# Shaping a minibinder for a bacterial single-stranded DNA-binding protein

The target is the single-stranded DNA-binding protein of Gammaproteobacteria, which coats exposed DNA strands during replication and repair. The site is mostly β-strand with adjoining loops, mixing hydrophobic and charged side chains. The binder has 72 residues and three helices. All structures and outcomes here are predicted by modelling the two proteins together, and none is measured.

Target sequence: MARGINKVILIGNVGVDPEVRYMPNGNAVTTLSIATSETWKDKQSGDKQERTEWHRVVCFNRLGEIAGEYVRKGSKLYVEGSLRTRKWQDQQGQERYTTEIVASDIQMLDGKGQANYPEEQSMSSQNTKTAKPSQGVAQDAFEELDDDIPF

Starting binder: HLSAEEAERIVKRLIAEFEEYRKRPGEISPAELAERKRLAQARVNELARLFPDDPQVARAIYVLEELMAEVQ

The two are predicted to dock like this:
């Protein structure tokens, strides 16, 4: 029986060009740094406030290749995935933890991917992986940001 | 037959194996470590072919491959 839900859904903008890596088995790993913003009005001052949150999104294999090819700084994306936390050691041997979103699907929302997503997807079957969104990566900048900004 | 969930568990068991090698350096000879890496990589390559679209299997493989490169 399931004991919980681990699902992430977000819409945001890519903050740097994606970072693409290839593993020894030949699989692509594309890392995205995606910003989401919210705004509200401060009840006391009446001023508009804004908060931006940065998310590390990792795309593997075919999704990673598509992200690496079509996503760039400024792309607007819809992302579905799950949270995973990875332990690693930095260059000084200290244990570090990085929480990332492992993408199960991405979709480009800024119009350049329109040719890859037929208009009638709302009417037609959804069992297609032929028109997957594809995008790039920004791994090194994201890791440096992660080191400099505590979560 | 083999599910993506079982594939992820296989990779997680390999991760646990190499974490032990990292925790206890010197308890495995360099030749034996190299053979274990070779067998693990062959298994990983097979699972990657069987589950190319499963992001959790892909992530587990990524973690294992980074760990194997780190263990001496």

The binder's third helix makes most of the initial contacts, lying across the target's Met23, Val29, Phe60 and Val102. Each mutant is built on, and compared with, the best design so far, called the current lead.

## The third helix and its flanks

With A58W/E65S, the modelled interface deteriorates. The binder's Ala58 originally sits against the target's Phe60, while its Glu65 touches Pro24 and hydrogen-bonds to Asn25. The mutant has no reliable placement. Tryptophan may crowd Phe60, or serine may be too short to reach the loop, but the effects cannot be separated.

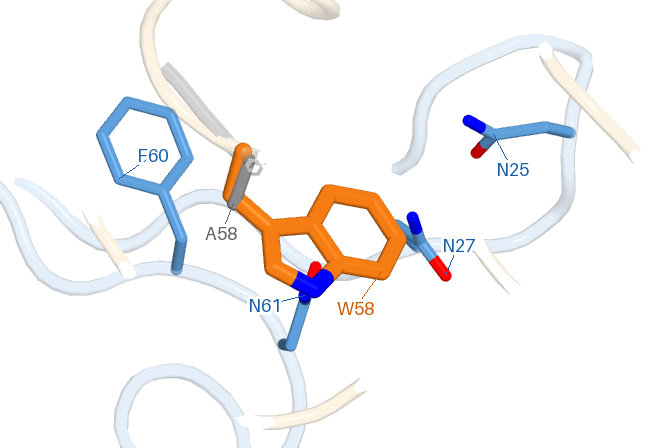
A58W laid onto the earlier pose near Asn25, Asn27, Phe60 and Asn61, with the old side chain gray, the new one orange and target residues blue. In every panel, a dashed line is a polar contact in that particular model; the discussion ignores those that don't recur across predictions.

K12E leaves the modelled interface about the same. On the first helix, Lys12 puts a positive charge near the target's Arg84, and glutamate turns that into a salt bridge. The binder's Glu8 already pairs with this arginine, so another partner may add little. Lys12 stays.

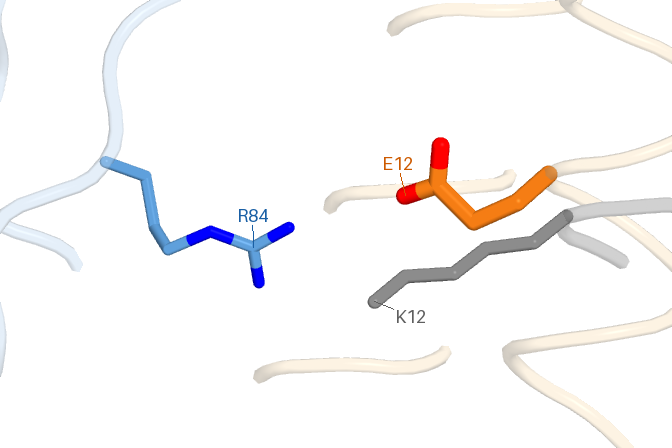
K12E beside the target's Arg84.

Q41R is expected to be a much stronger binder, and becomes the current lead. Glutamine and arginine at this second-helix position both merely graze the target's Pro24, so the contacts do not explain the gain.

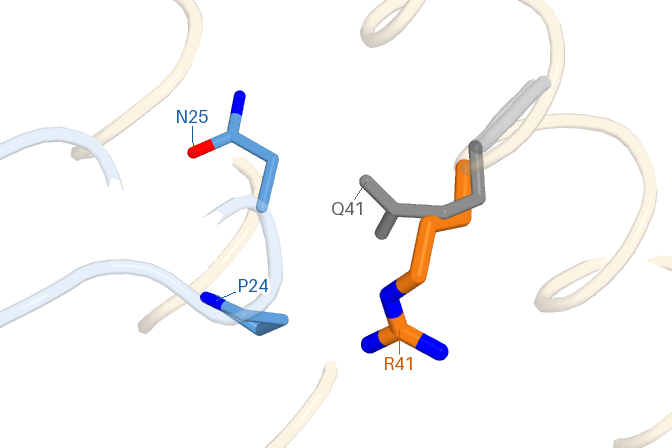
Q41R near the target's Pro24 and Asn25.

R22L/Y62G is far less likely to bind, by the model, which finds no convincing arrangement for it. The binder's Arg22, on the first helix, has no persistent target contact. Its Tyr62, on the third, covers Met23, Val29 and Phe60 and hydrogen-bonds to Arg21. Glycine removes that ring and tends to destabilize helices, making it the likelier culprit, though R22L may contribute.

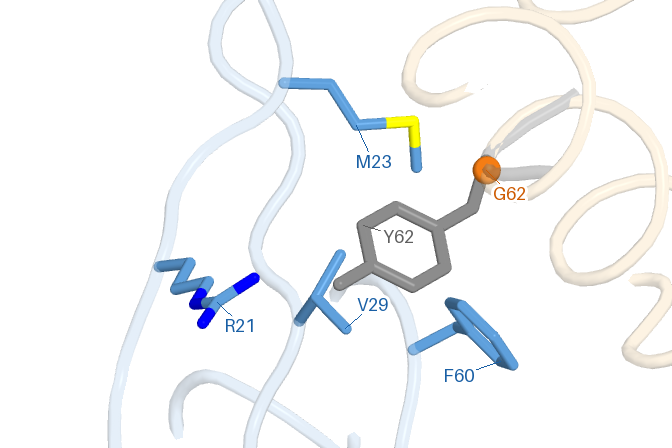
Y62G laid onto the earlier pose by the target's Arg21, Met23, Val29 and Phe60.

Q56G makes for a weaker predicted binder. Gln56, on the third helix, hydrogen-bonds to the target's Ser82 and Arg84, whereas glycine only brushes Arg84. The binder's Arg59 gains a hydrogen bond to the backbone of Thr85, apparently too little to compensate.

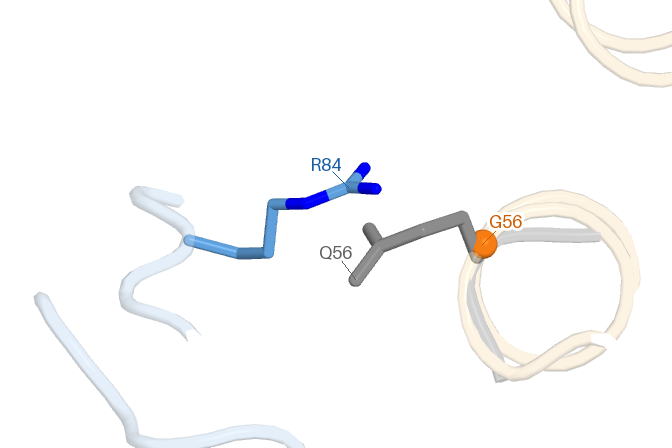
Q56G near the target's Arg84, with the old binder laid onto the new pose.

Under E8Y/A58M, the modelled interface deteriorates sharply and the binder's position becomes uncertain. Tyrosine cannot keep Glu8's salt bridge to the target's Arg84, and methionine adds bulk where Ala58 meets Phe60. Both mutants that enlarge residue 58 fare poorly, suggesting limited room, but each carries a second substitution.

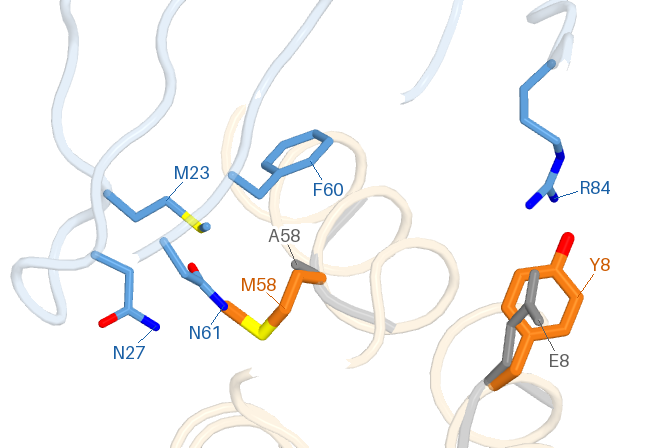
E8Y/A58M laid onto the earlier pose among the target's Met23, Asn27, Phe60, Asn61 and Arg84.

## Around the target's Phe60 and Pro24

R59W is about as likely to bind as the current lead, by the model. Arg59, on the third helix, rests against the target's Phe60, Arg84 and Val102, with its charge close to both Arg84 and Arg86. Tryptophan removes the charge and extends the packing to Thr85 and Arg86. Elsewhere, the binder's Arg22 meets Gln89 and its Ile61 meets Met23, but its Glu66 loses a salt bridge to Arg86. These changes may cancel out, and Arg59 is retained.

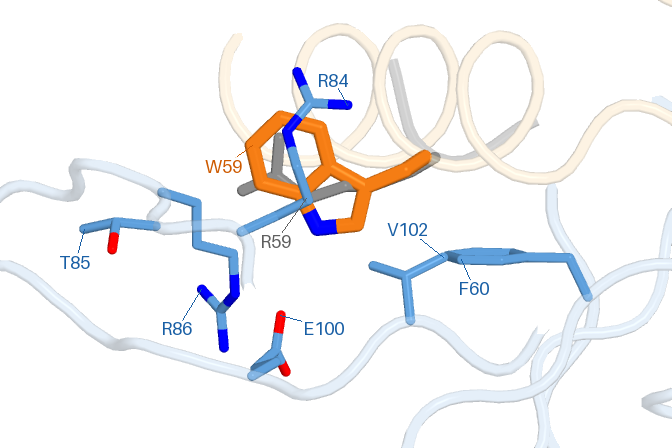
R59W among the target's Phe60, Arg84, Thr85, Arg86, Glu100 and Val102.

R59K is expected to be a far weaker binder, with no dependable pose. Lysine keeps the positive charge near the target's arginines but lacks arginine's flat guanidinium group. Since tryptophan is tolerated, a broad surface against Phe60, Arg84 and Val102 may be what matters.

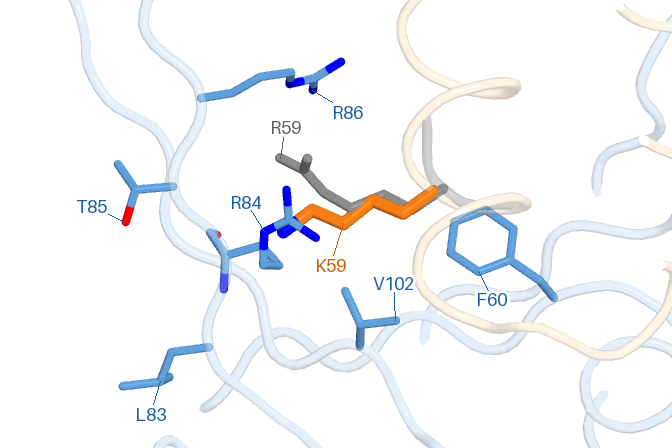
R59K laid onto the earlier pose by the target's Phe60, Arg84, Arg86 and Val102.

Y62M greatly worsens the modelled interface, leaving the docking unresolved. Methionine is hydrophobic, but offers neither a rigid ring for the target's Met23, Val29 and Phe60 nor a hydroxyl for Arg21. Hydrophobicity alone seems insufficient.

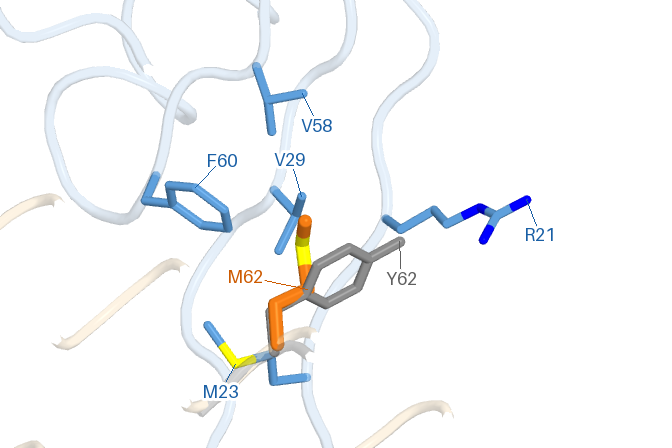
Y62M laid onto the earlier pose by the target's Arg21, Met23, Val29 and Phe60.

Y62E is also much less likely to bind, by the model, and has no trustworthy placement. Glutamate could in principle pair with the target's Arg21, but it replaces tyrosine's ring with a charge beside a hydrophobic patch, where shedding water is probably costly.

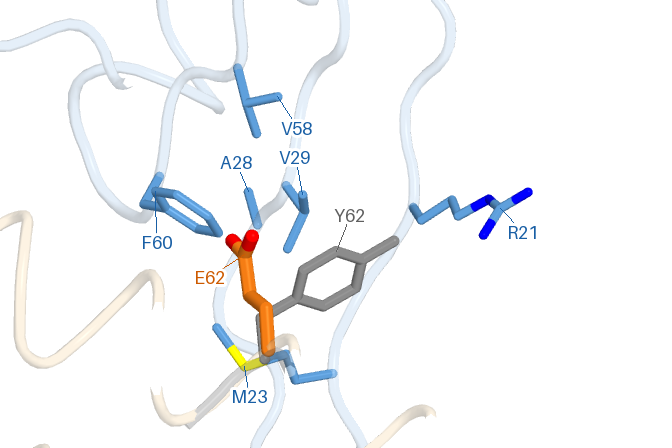
Y62E laid onto the earlier pose near the target's Arg21, Met23, Val29 and Phe60.

With R41M, predicted binding weakens drastically and no clear pose emerges. Arg41's faint contact with the target's Pro24 cannot account for this. Arginine outperforms both glutamine and methionine, so its charge may matter, perhaps at longer range or within the binder's own fold.

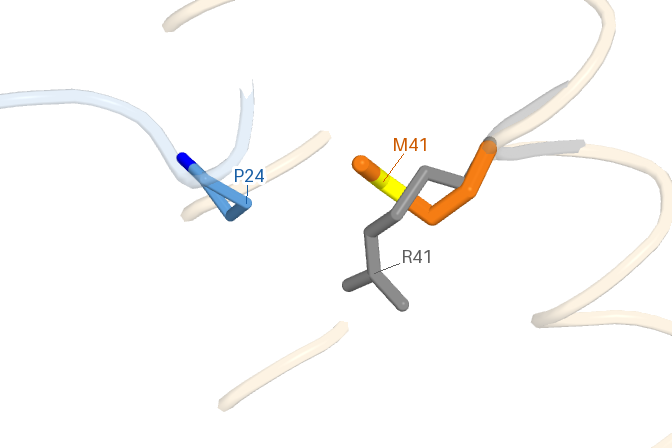
R41M laid onto the earlier pose beside the target's Pro24.

R9E/Y62W improves the modelled interface, and both substitutions enter the current lead. Residue 9, on the first helix, has no lasting target contact before or after. Trp62 gives up the hydrogen bond to Arg21, keeps Met23, Val29 and Phe60 covered, and reaches Arg86 and Glu100. The binder's Arg22 also meets Gln89, and its Arg59 hydrogen-bonds to the Thr85 backbone. The larger ring is a plausible cause, but neither substitution is tested alone.

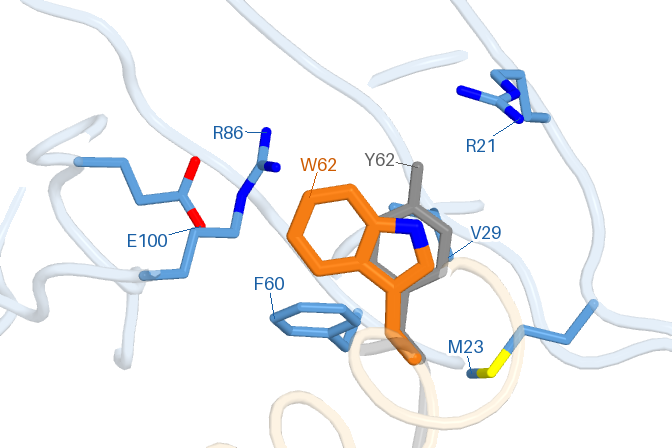
Y62W among the target's Arg21, Met23, Val29, Phe60, Arg86 and Glu100.

R59E yields a much weaker predicted binder that the model cannot place with confidence. A negative charge looks suited to the target's Arg84 and Arg86, but Glu100 is also nearby. The shorter glutamate probably sacrifices Arg59's packing against Phe60 and Val102, along with its hydrogen bond to Thr85.

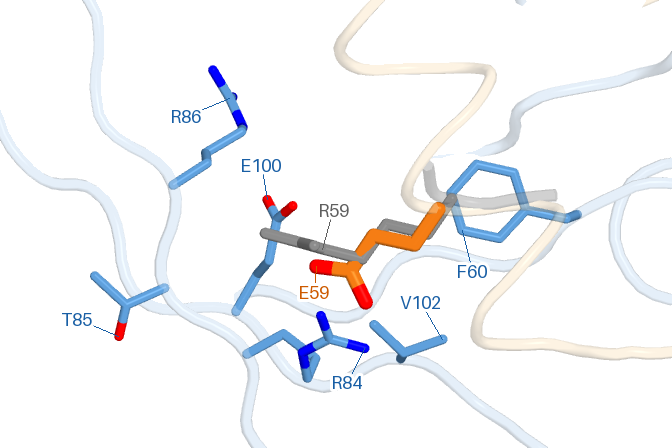
R59E laid onto the earlier pose by the target's Phe60, Arg84, Thr85, Arg86, Glu100 and Val102.

For W62Q/E65W, the modelled interface deteriorates severely, and no credible pose remains. Glutamine removes the ring spanning the target's Met23, Val29, Phe60, Arg86 and Glu100, while tryptophan adds bulk where Glu65 touches Pro24. The result fits a need for an aromatic residue at 62, although E65W could share the blame.

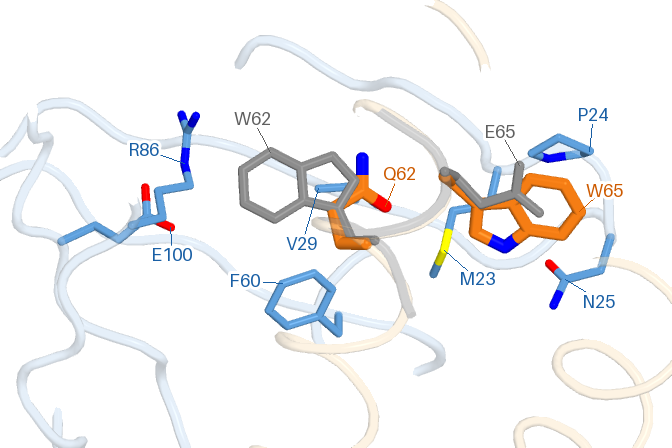
W62Q/E65W laid onto the earlier pose near the target's Met23, Pro24, Val29, Phe60 and Arg86.

R59Y is more likely to bind, by the model, and takes over as the current lead. Tyrosine loses arginine's hydrogen bond to the target's Thr85 but retains contact with Phe60, Arg84 and Val102, adds packing against Arg86 and Glu100, and hydrogen-bonds to Glu100. It appears to combine a flat face and a well-placed hydroxyl without charge repulsion. Tryptophan, tested on an earlier lead, makes no such hydrogen bond.

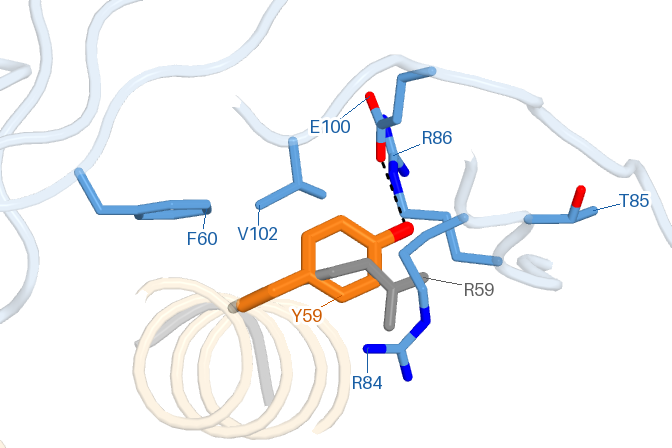
R59Y among the target's Phe60, Arg84, Thr85, Arg86, Glu100 and Val102.

## The edge at the target's Trp88 and Gln89

R22K leaves predicted binding essentially unchanged. Either side chain leans on the target's Gln89, suggesting that this contact does not depend on arginine's particular shape. Arg22 remains.

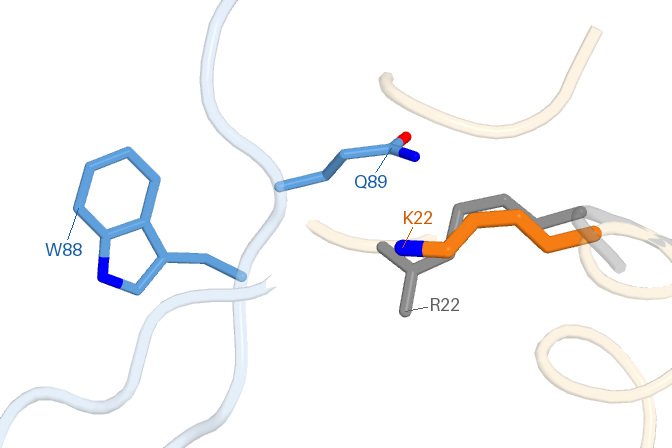
R22K beside the target's Trp88 and Gln89.

With E70Q, the modelled interface holds steady. Glu70, near the end of the third helix, only skims the target's Trp88 and Gln89, while glutamine's amide hydrogen-bonds to the Gln89 backbone. A bond at the rim may gain little over bonding to water, and the substitution is not kept.

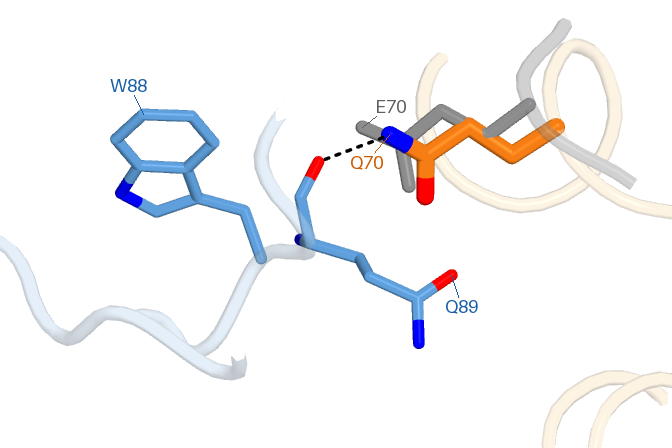
E70Q beside the target's Trp88 and Gln89.

## What this target wants

The best design carries R9E/Q41R/R59Y/Y62W. It has a confidently modelled interface and is expected to be a far stronger binder than the starting design.

Final binder: HLSAEEAEEIVKRLIAEFEEYRKRPGEISPAELAERKRLARARVNELARLFPDDPQVAYAIWVLEELMAEVQ

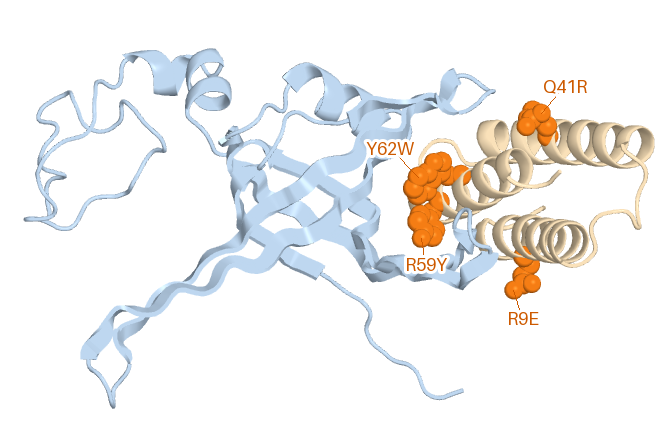
The final complex, with the target pale blue, the binder pale orange and side chains that differ from the start as orange spheres.

The predictions favor a pair of aromatic residues on the binder's third helix. Tyr59 lies against the target's Phe60, Arg84, Arg86 and Val102 and hydrogen-bonds to Glu100. Position 62 needs a ring over Met23, Val29 and Phe60, with tryptophan, introduced alongside Glu9, giving the best result. They also favor Gln56 for its hydrogen bonds to Ser82 and Arg84, and Arg41, now packed against Pro24, for reasons that remain unclear.

Keeping the binder's Ala58 small, Glu8 paired with Arg84 and Glu65 against Pro24 looks prudent, though that evidence comes from double mutants. The predictions argue against lysine or glutamate at 59, nonaromatic residues at 62, glycine at 56 and methionine at 41. An extra salt bridge or hydrogen bond at the periphery brings no clear modelled gain.